# A nanobody on the β-sheet of a lipocalin-like protein

The surface this nanobody covers is a stretch of β-strands and adjoining loops on a lipocalin-like domain-containing protein from *Owenweeksia hongkongensis*. Small and hydrophobic side chains lie there among polar and charged ones. All structures and effects on binding described here are computed predictions, and none has been measured.

Target sequence: MGKYFLSIFLLITGNSIIAQVDIELLHKRWTQAFLNDSNAVVPIGLTRGGLDHIIFSEDGELTFEGAPMCGIGLNYYGDWALNSKDSILTLRYTSKQDIFSGESQIDETEVYKIEKLSPTNLILSELNSKDPRRLSWLYESK

Starting nanobody: QVQLQESGGGLVQAGGSLRLSCAASGSISSPVVMGWYRQAPGKQREFVAISTSTKTYYAGSVKGRFTISRDNAKNTVYLQMNSLEPEDTAVYYCNVQYRAKEYWGQGTQVTVSA

Predicted complex (target, then binder):
């Protein structure tokens, strides 16, 4: 039953659910979100500390804006890369900025499989993990 | 503006070894990702190995047998393939990602006979 439905879905849509990542959809400021038990991306309610944001610029620059906390460094900067055919997103952080120490150089990379990318939803999972952590992001136009 | 040249493929018996190379030329410096993917006849393309500035990742089917390395001065990525099995038969593609763009090589055939 499930295999039969999946085959019909793939034939009907003409859009492959397994291979097409539209890079243009990434070029926004994404807001930290919650992935519920039905795998739906839902907004996190009001928090006193705010929410994380991640920005993928068209020129390949990456900004992670951490939710503000008392006296703690909040932002990371670097670049990003997308393998759109295989839905693999790589984040490279090359600097961080905090209130105490200012800007410092780092070298950190994270590699994810994109499980979903739509105009409003981004779901990532850790690559090559037996129990991958999943992250979700939401875009809400104002 | 960026071109990729793969080399090192060929025919080898099971248990043998091959080393693939991929050199990136053109206006390129410090690519975020260099990696290898493969597509066997009748199968979907799959990732084989990925090298970032700090980490390497391998598909489970090749871990322990294949080793990715890169020479940043030459913008070149290598794949050392040891203990080859007939199931490793595929076209191997180099992939480079730089400044939010992705580049693919034309592919090199690897054939492993029993």
């Amino acid at each position: 039953m499930g295999k039969y439905f999946l085959s019909i879905f793939l034939l009907i849509t003409g859009n492959s659910i397994i291979a097409q990542v539209d890079i243009e959809l990434l070029h926004k400021r994404w807001t930290q979100a919650f992935l519920n038990d039905s795998n739906a991306v839902v907004p996190i309610g009001l928090t006193r500390g705010g929410l994380d944001h991640i920005i993928f610029s068209e020129d390949g620059e990456l900004t992670f804006e951490g939710a503000p906390m008392c006296g703690i460094g909040l932002n990371y900067y670097g670049d990003w890369a997308l393998n759109s055919k295989d839905s693999i997103l790589t984040l490279r952080y090359t600097s961080k900025q905090d209130i105490f120490s200012g800007e410092s150089q780092i070298d950190e990379t994270e590699v994810y499989k994109i499980e979903k990318l739509s105009p409003t939803n981004l779901i990532l999972s850790e690559l090559n993990s037996k129990d991958p952590r999943r992250l979700s992001w939401l875009y809400e136009s104002k | 503006q960026v071109q990729l040249q793969e080399s090192g493929g060929g025919l080898v018996q099971a248990g043998g070894s091959l080393r693939l190379s991929c050199a990136a030329s053109g206006s390129i410096s410090s690519p975020v990702v260099m990696g290898w993917y493969r597509q066997a006849p009748g199968k979907q393309r799959e990732f084989v190995a990925i090298s970032t500035s700090t980490k390497t990742y391998y598909a489970g089917s090749v871990k322990g047998r294949f080793t990715i390395s890169r020479d940043n001065a030459k913008n070149t990525v290598y794949l050392q393939m040891n203990s080859l099995e007939p199931e490793d038969t595929a076209v191997y593609y180099c992939n480079v990602q730089y400044r939010a763009k992705e580049y693919w090589g034309q592919g090199t055939q690897v054939t492993v006979s029993a």

Numbering runs sequentially along each chain, without an antibody numbering scheme. Edits are always in the binder, and each variant is made from the running best and compared with it.

## CDR2 and CDR1 across the strands

After Thr54→Phe in CDR2, the binder is predicted to bind far more loosely. Thr54 rests against the target's Asp107 and hydrogen-bonds to its Thr109, whereas the variant has no reliable pose. Phenylalanine lacks the hydroxyl and is probably too bulky for this polar spot.

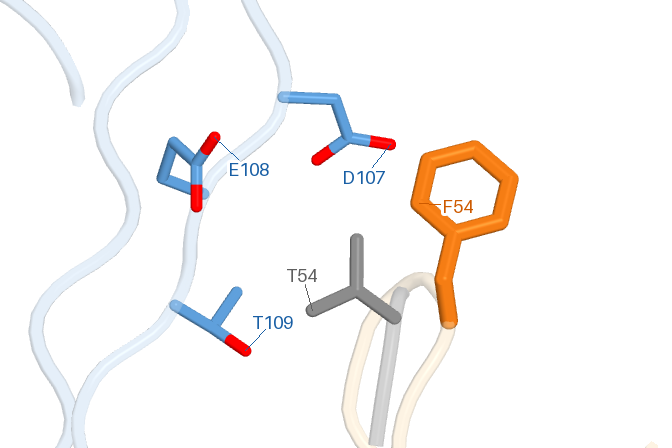
Thr54→Phe overlaid on the earlier pose near target Asp107, Glu108 and Thr109, with the old side chain gray, the new one orange and target residues blue. These views use one predicted model apiece and draw its polar contacts as dashes; some don't hold up in repeat predictions, and the text doesn't count them.

With Ser30→Asp introduced in CDR1, predicted affinity rises. Ser30 makes a backbone hydrogen bond to the target's Arg92. Aspartate keeps it and adds a salt bridge to the same arginine, which plausibly explains the gain. Asp30 joins the running best.

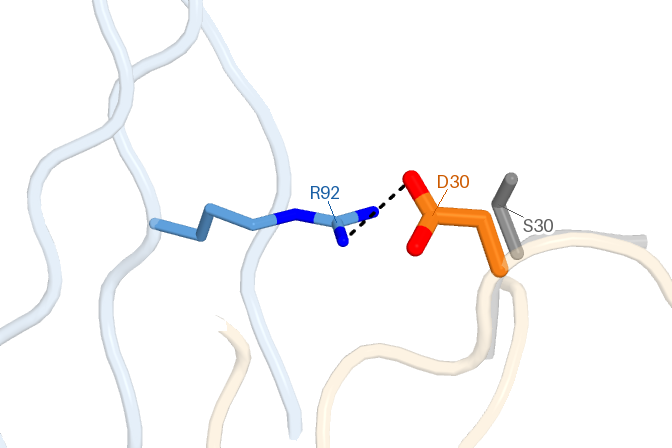
Ser30→Asp beside target Arg92.

Between the running best and the Thr52→Asn variant, the running best is predicted to bind far better. Thr52, in CDR2, both touches and hydrogen-bonds to the target's Thr109, and asparagine yields no dependable pose. An amide can form hydrogen bonds too, so threonine's compact, branched shape probably matters.

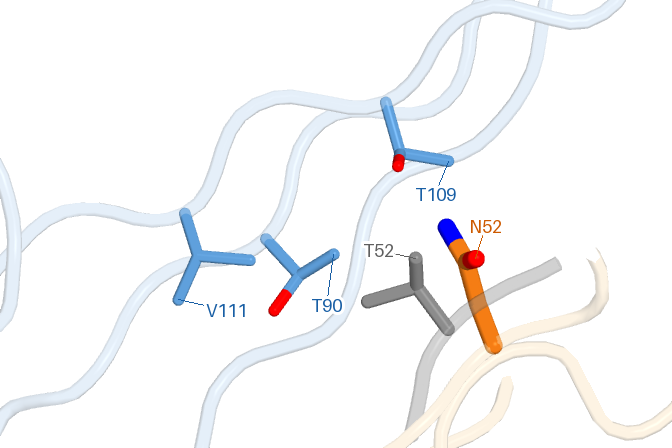
Thr52→Asn overlaid on the earlier pose near target Thr90, Thr109 and Val111.

Against the target, the Val33→Ile form is predicted to perform far worse than the running best. Val33, in CDR1, sits against the target's Thr90. One extra carbon leaves the binder without a convincing placement, suggesting that there is little room here.

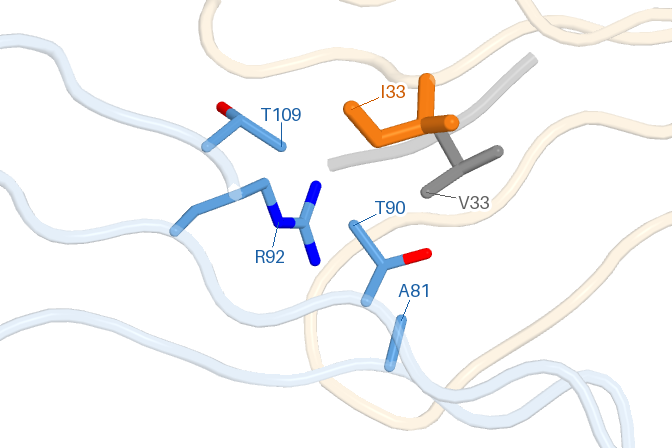
Val33→Ile with target Ala81, Thr90, Arg92 and Thr109.

When it comes to Val32→Arg, also in CDR1, modelled binding gets much worse. Valine covers the target's Asp79, Ala81, Thr90 and Arg92, and the variant has no trustworthy pose. Arginine could in principle pair with Asp79, but it would also bring a long, positive side chain close to Arg92.

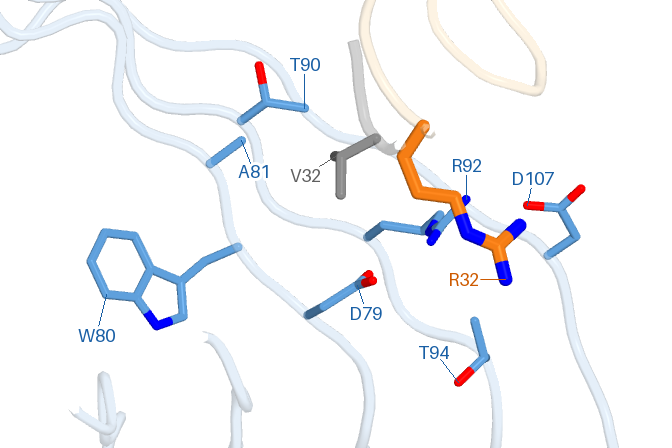
Val32→Arg overlaid on the earlier pose among target Asp79, Trp80, Ala81, Thr90, Arg92, Thr94 and Asp107.

## CDR3 and CDR1 around the target's Ala81

After Gln97→Phe in CDR3, the binder is expected to bind more loosely. Glutamine lies along the target's Ala81, Leu82 and Asn83, while the ring leaves Asn83 and reaches Ile23 and Trp80. Other contacts shift: binder Tyr37 and Ile50 lose target Ile88, and Val33 loses Thr90. The ring seems to gain its contacts at the expense of the wider fit.

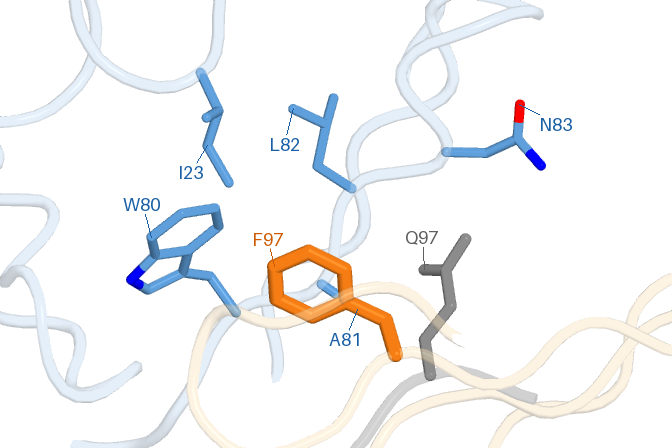
Gln97→Phe with target Ile23, Trp80, Ala81, Leu82 and Asn83.

With Val32→Tyr and Lys55→Ile introduced together, predicted affinity falls sharply, and no clear pose emerges. Tyrosine may crowd the patch that valine covers, and the CDR2 edit may disturb Lys55's hydrogen bond to the backbone of target Thr109. The two effects cannot be separated.

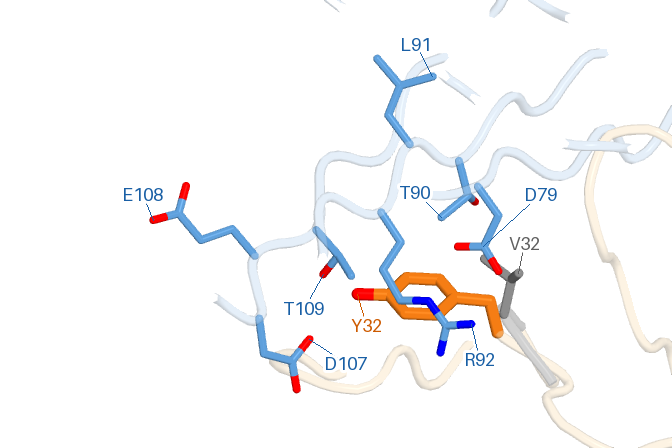
Val32→Tyr overlaid on the earlier pose near target Asp79, Thr90, Leu91, Arg92 and Asp107 through Thr109.

Of the running best and the variant with Val32→Ile and Gln97→Leu, the better predicted binder is the variant. Ile32 keeps valine's contacts and adds the target's Trp80, while Leu97 covers the same Ala81 to Asn83 stretch as glutamine. Binder Asp30 loses its backbone hydrogen bond. Burying more nonpolar surface may explain the gain, though neither edit can be credited alone. Both are carried forward.

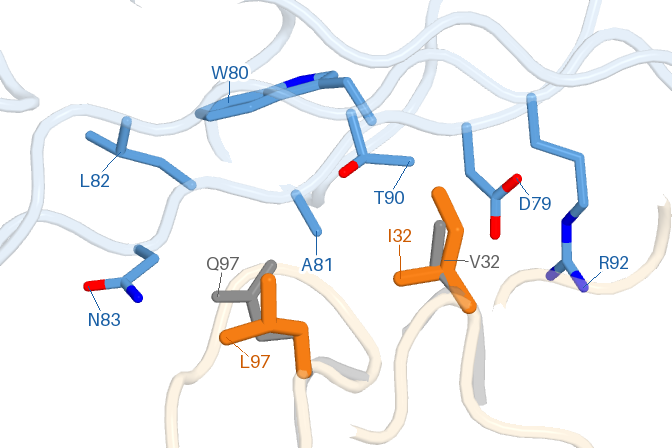
Val32→Ile and Gln97→Leu against target Asp79 through Asn83, Thr90 and Arg92.

Against the target, the Ile32→Leu form is expected to perform on a par with the running best. The two isomers touch the same target residues. Binder Phe47 gains target Leu127 and Asp30 loses its salt bridge, changes that may offset each other. Ile32 stays.

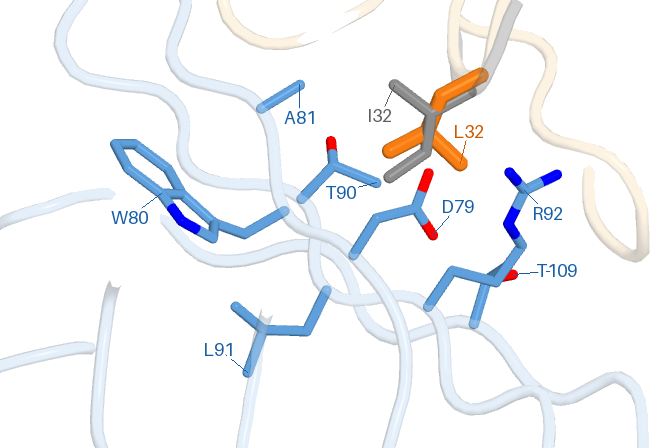
Ile32→Leu with target Asp79 through Ala81, Thr90 through Arg92, and Thr109.

## The contacts around the target's Thr109 and Ser84

As for Ser53→Arg in CDR2, predicted binding gets worse. Serine hydrogen-bonds to the target's Asp107, but arginine ends up near the like-charged Arg92. Binder Thr52 and Thr54 also lose their hydrogen bonds to target Thr109, so repulsion and bulk may be unsettling the whole loop.

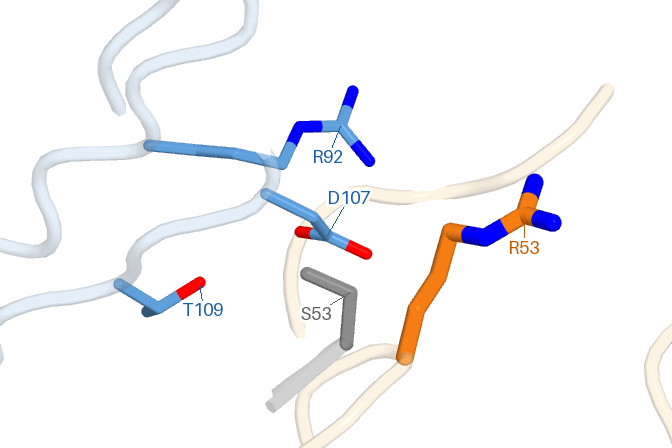
Ser53→Arg with target Arg92, Asp107 and Thr109.

After Lys55→Ser and Tyr57→Met, both in CDR2, the binder is predicted to bind more loosely. Ser55 makes no lasting contact in place of lysine's bond to the target backbone. Met57 keeps tyrosine's contacts with target Val111 and Leu127 and adds Asn128. Binder Ser53 gains a hydrogen bond to target Thr109, but Thr52 and Thr54 lose theirs. That weakened network may be the cost, and either edit could be responsible.

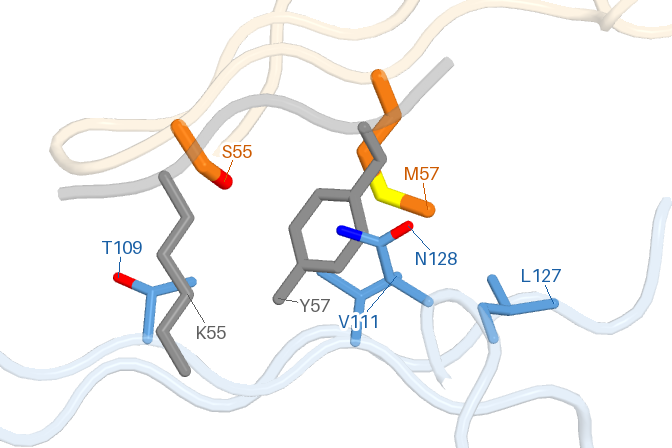
Tyr57→Met and Lys55→Ser with target Thr109, Val111, Leu127 and Asn128.

With Thr52→Asn and Glu102→Leu introduced, predicted affinity drops steeply, and the pose is uncertain. Glu102, in CDR3, hydrogen-bonds to the side chain and backbone of target Ser84, which a leucine side chain cannot do. However, Asn52 is already very costly by itself, so this variant says little about position 102.

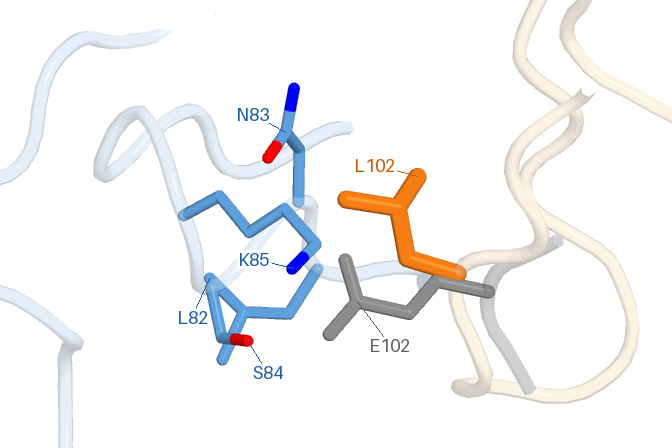
Glu102→Leu overlaid on the earlier pose near target Leu82, Asn83, Ser84 and Lys85.

## CDR1 and CDR3 around the target's Thr90

Of the running best and the Val33→Ser variant, the variant is predicted to bind better. Where valine rests on the target's Thr90, serine only grazes it. Binder Asp30 regains its backbone bond to target Arg92, Ile32 trades Ala81 for Leu91, and framework Arg45 meets Asp86. A smaller side chain may let the surrounding residues settle, consistent with the poor result for Ile33. Ser33 is carried forward.

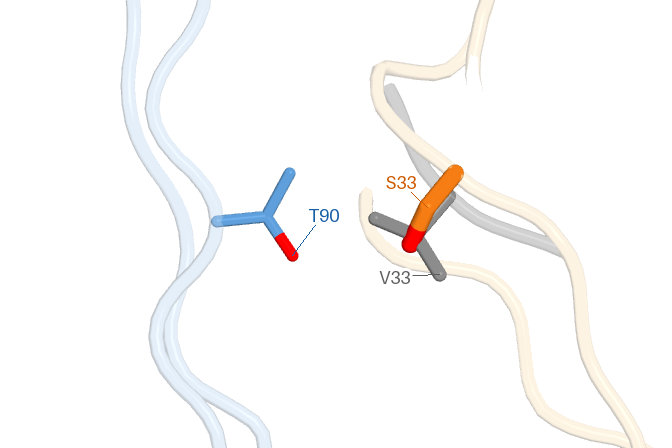
Val33→Ser beside target Thr90.

Against the target, the Ser33→Gly form is predicted to perform worse than the running best. The light contact with target Thr90 disappears, and binder Arg45, Phe47 and Ile50 lose contacts with target Asp86, Asn128 and Ile88, respectively. Smaller evidently has a limit, perhaps because glycine leaves a gap or makes the backbone too flexible.

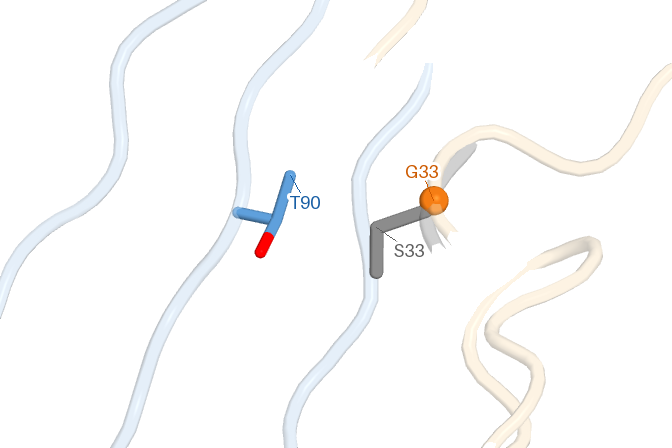
Ser33→Gly beside target Thr90.

When it comes to Ser29→Leu with Ile32→Leu, both in CDR1, modelled binding stays about where it was. Neither side chain at 29 holds a contact with the target. Leu32 gains target Ala81 but gives up Asp79 and Leu91, and binder Leu97 loses Leu82 and Asn83. Neither edit is kept.

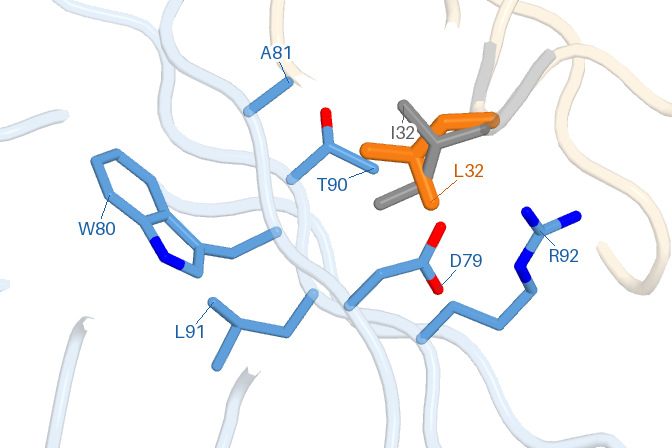
Ile32→Leu, from the paired variant, with target Asp79 through Ala81 and Thr90 through Arg92.

After Ile32→Leu alone, now beside Ser33, the binder is expected to bind about as before. Leucine makes the same exchange of contacts and still covers the target's Trp80, Thr90 and Arg92. The site appears to accept either isomer, and the comparison suggests that Leu29 contributes little. Ile32 remains.

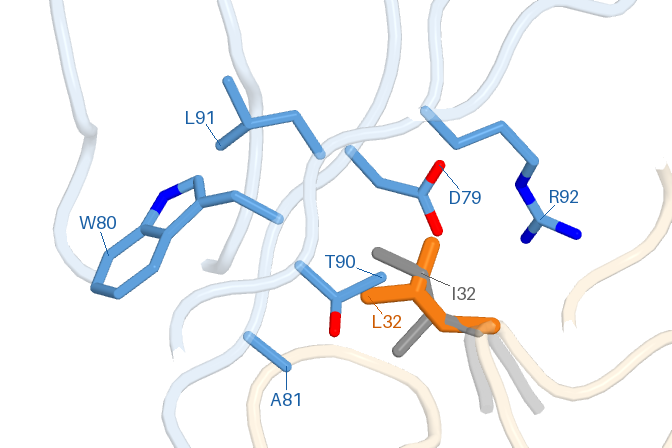
Ile32→Leu alone, with target Asp79 through Ala81 and Thr90 through Arg92.

With Ile32→Phe introduced, predicted affinity falls. The ring picks up the target's Ala81 but loses Thr90 and Leu91, and binder Asp30 loses its backbone bond to Arg92. A broad, flat ring probably fits this patch less well than a branched aliphatic chain.

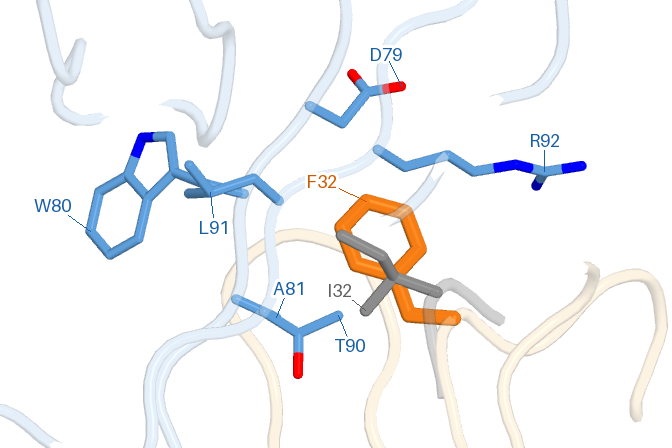
Ile32→Phe with target Asp79 through Ala81 and Thr90 through Arg92.

Between the running best and the Leu97→Phe variant, the running best is predicted to bind far better. Both side chains touch the target's Ala81, Leu82 and Asn83, so local contacts do not explain the gap. Elsewhere, binder Ile32 loses target Leu91, Arg45 loses Asp86, and Thr52 loses its hydrogen bond to Thr109. As with the earlier Phe97, the ring may shift the binder as a whole.

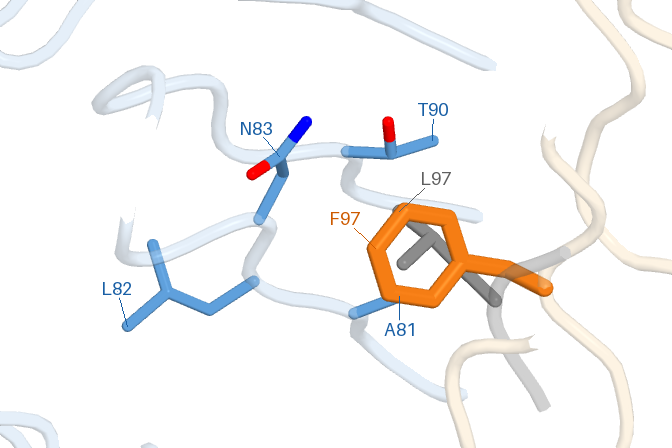
Leu97→Phe with target Ala81, Leu82, Asn83 and Thr90.

## The interface as a whole

The best design overall carries Ser30→Asp, Val32→Ile, Val33→Ser and Gln97→Leu. It is predicted to bind far better than the starting nanobody, and its interface is modelled with confidence.

Final nanobody: QVQLQESGGGLVQAGGSLRLSCAASGSISDPISMGWYRQAPGKQREFVAISTSTKTYYAGSVKGRFTISRDNAKNTVYLQMNSLEPEDTAVYYCNVLYRAKEYWGQGTQVTVSA

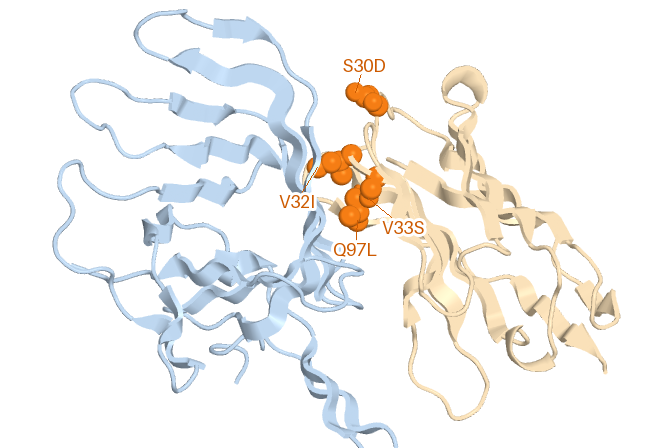
The final complex, with the target pale blue, the binder pale orange and the side chains that differ from the start as orange spheres.

In CDR1, the predictions favor an acidic residue at 30 to pair with the target's Arg92. They favor isoleucine or leucine at 32, over the target's Trp80 and Thr90, and serine at 33, where both larger side chains and glycine do less well. In CDR3, leucine at 97 suits the target's Ala81 to Asn83 stretch, although its gain appears only together with Ile32.

In CDR2, the predictions favor keeping the small hydroxyl side chains of Thr52, Ser53 and Thr54, which hydrogen-bond to the target's Asp107 and Thr109. Binder Lys55, Tyr57 and Glu102 also make contacts, but they are edited only in pairs, so their individual worth is uncertain. Framework residues Tyr37, Arg45, Phe47 and Trp104 extend the modelled interface and remain untested.

The changes to avoid, on these predictions, are phenylalanine at 32, 54 or 97, asparagine at 52, and arginine at 32 or 53, near the target's own Arg92. This surface appears to reward modestly sized side chains that leave the neighboring hydrogen bonds in place.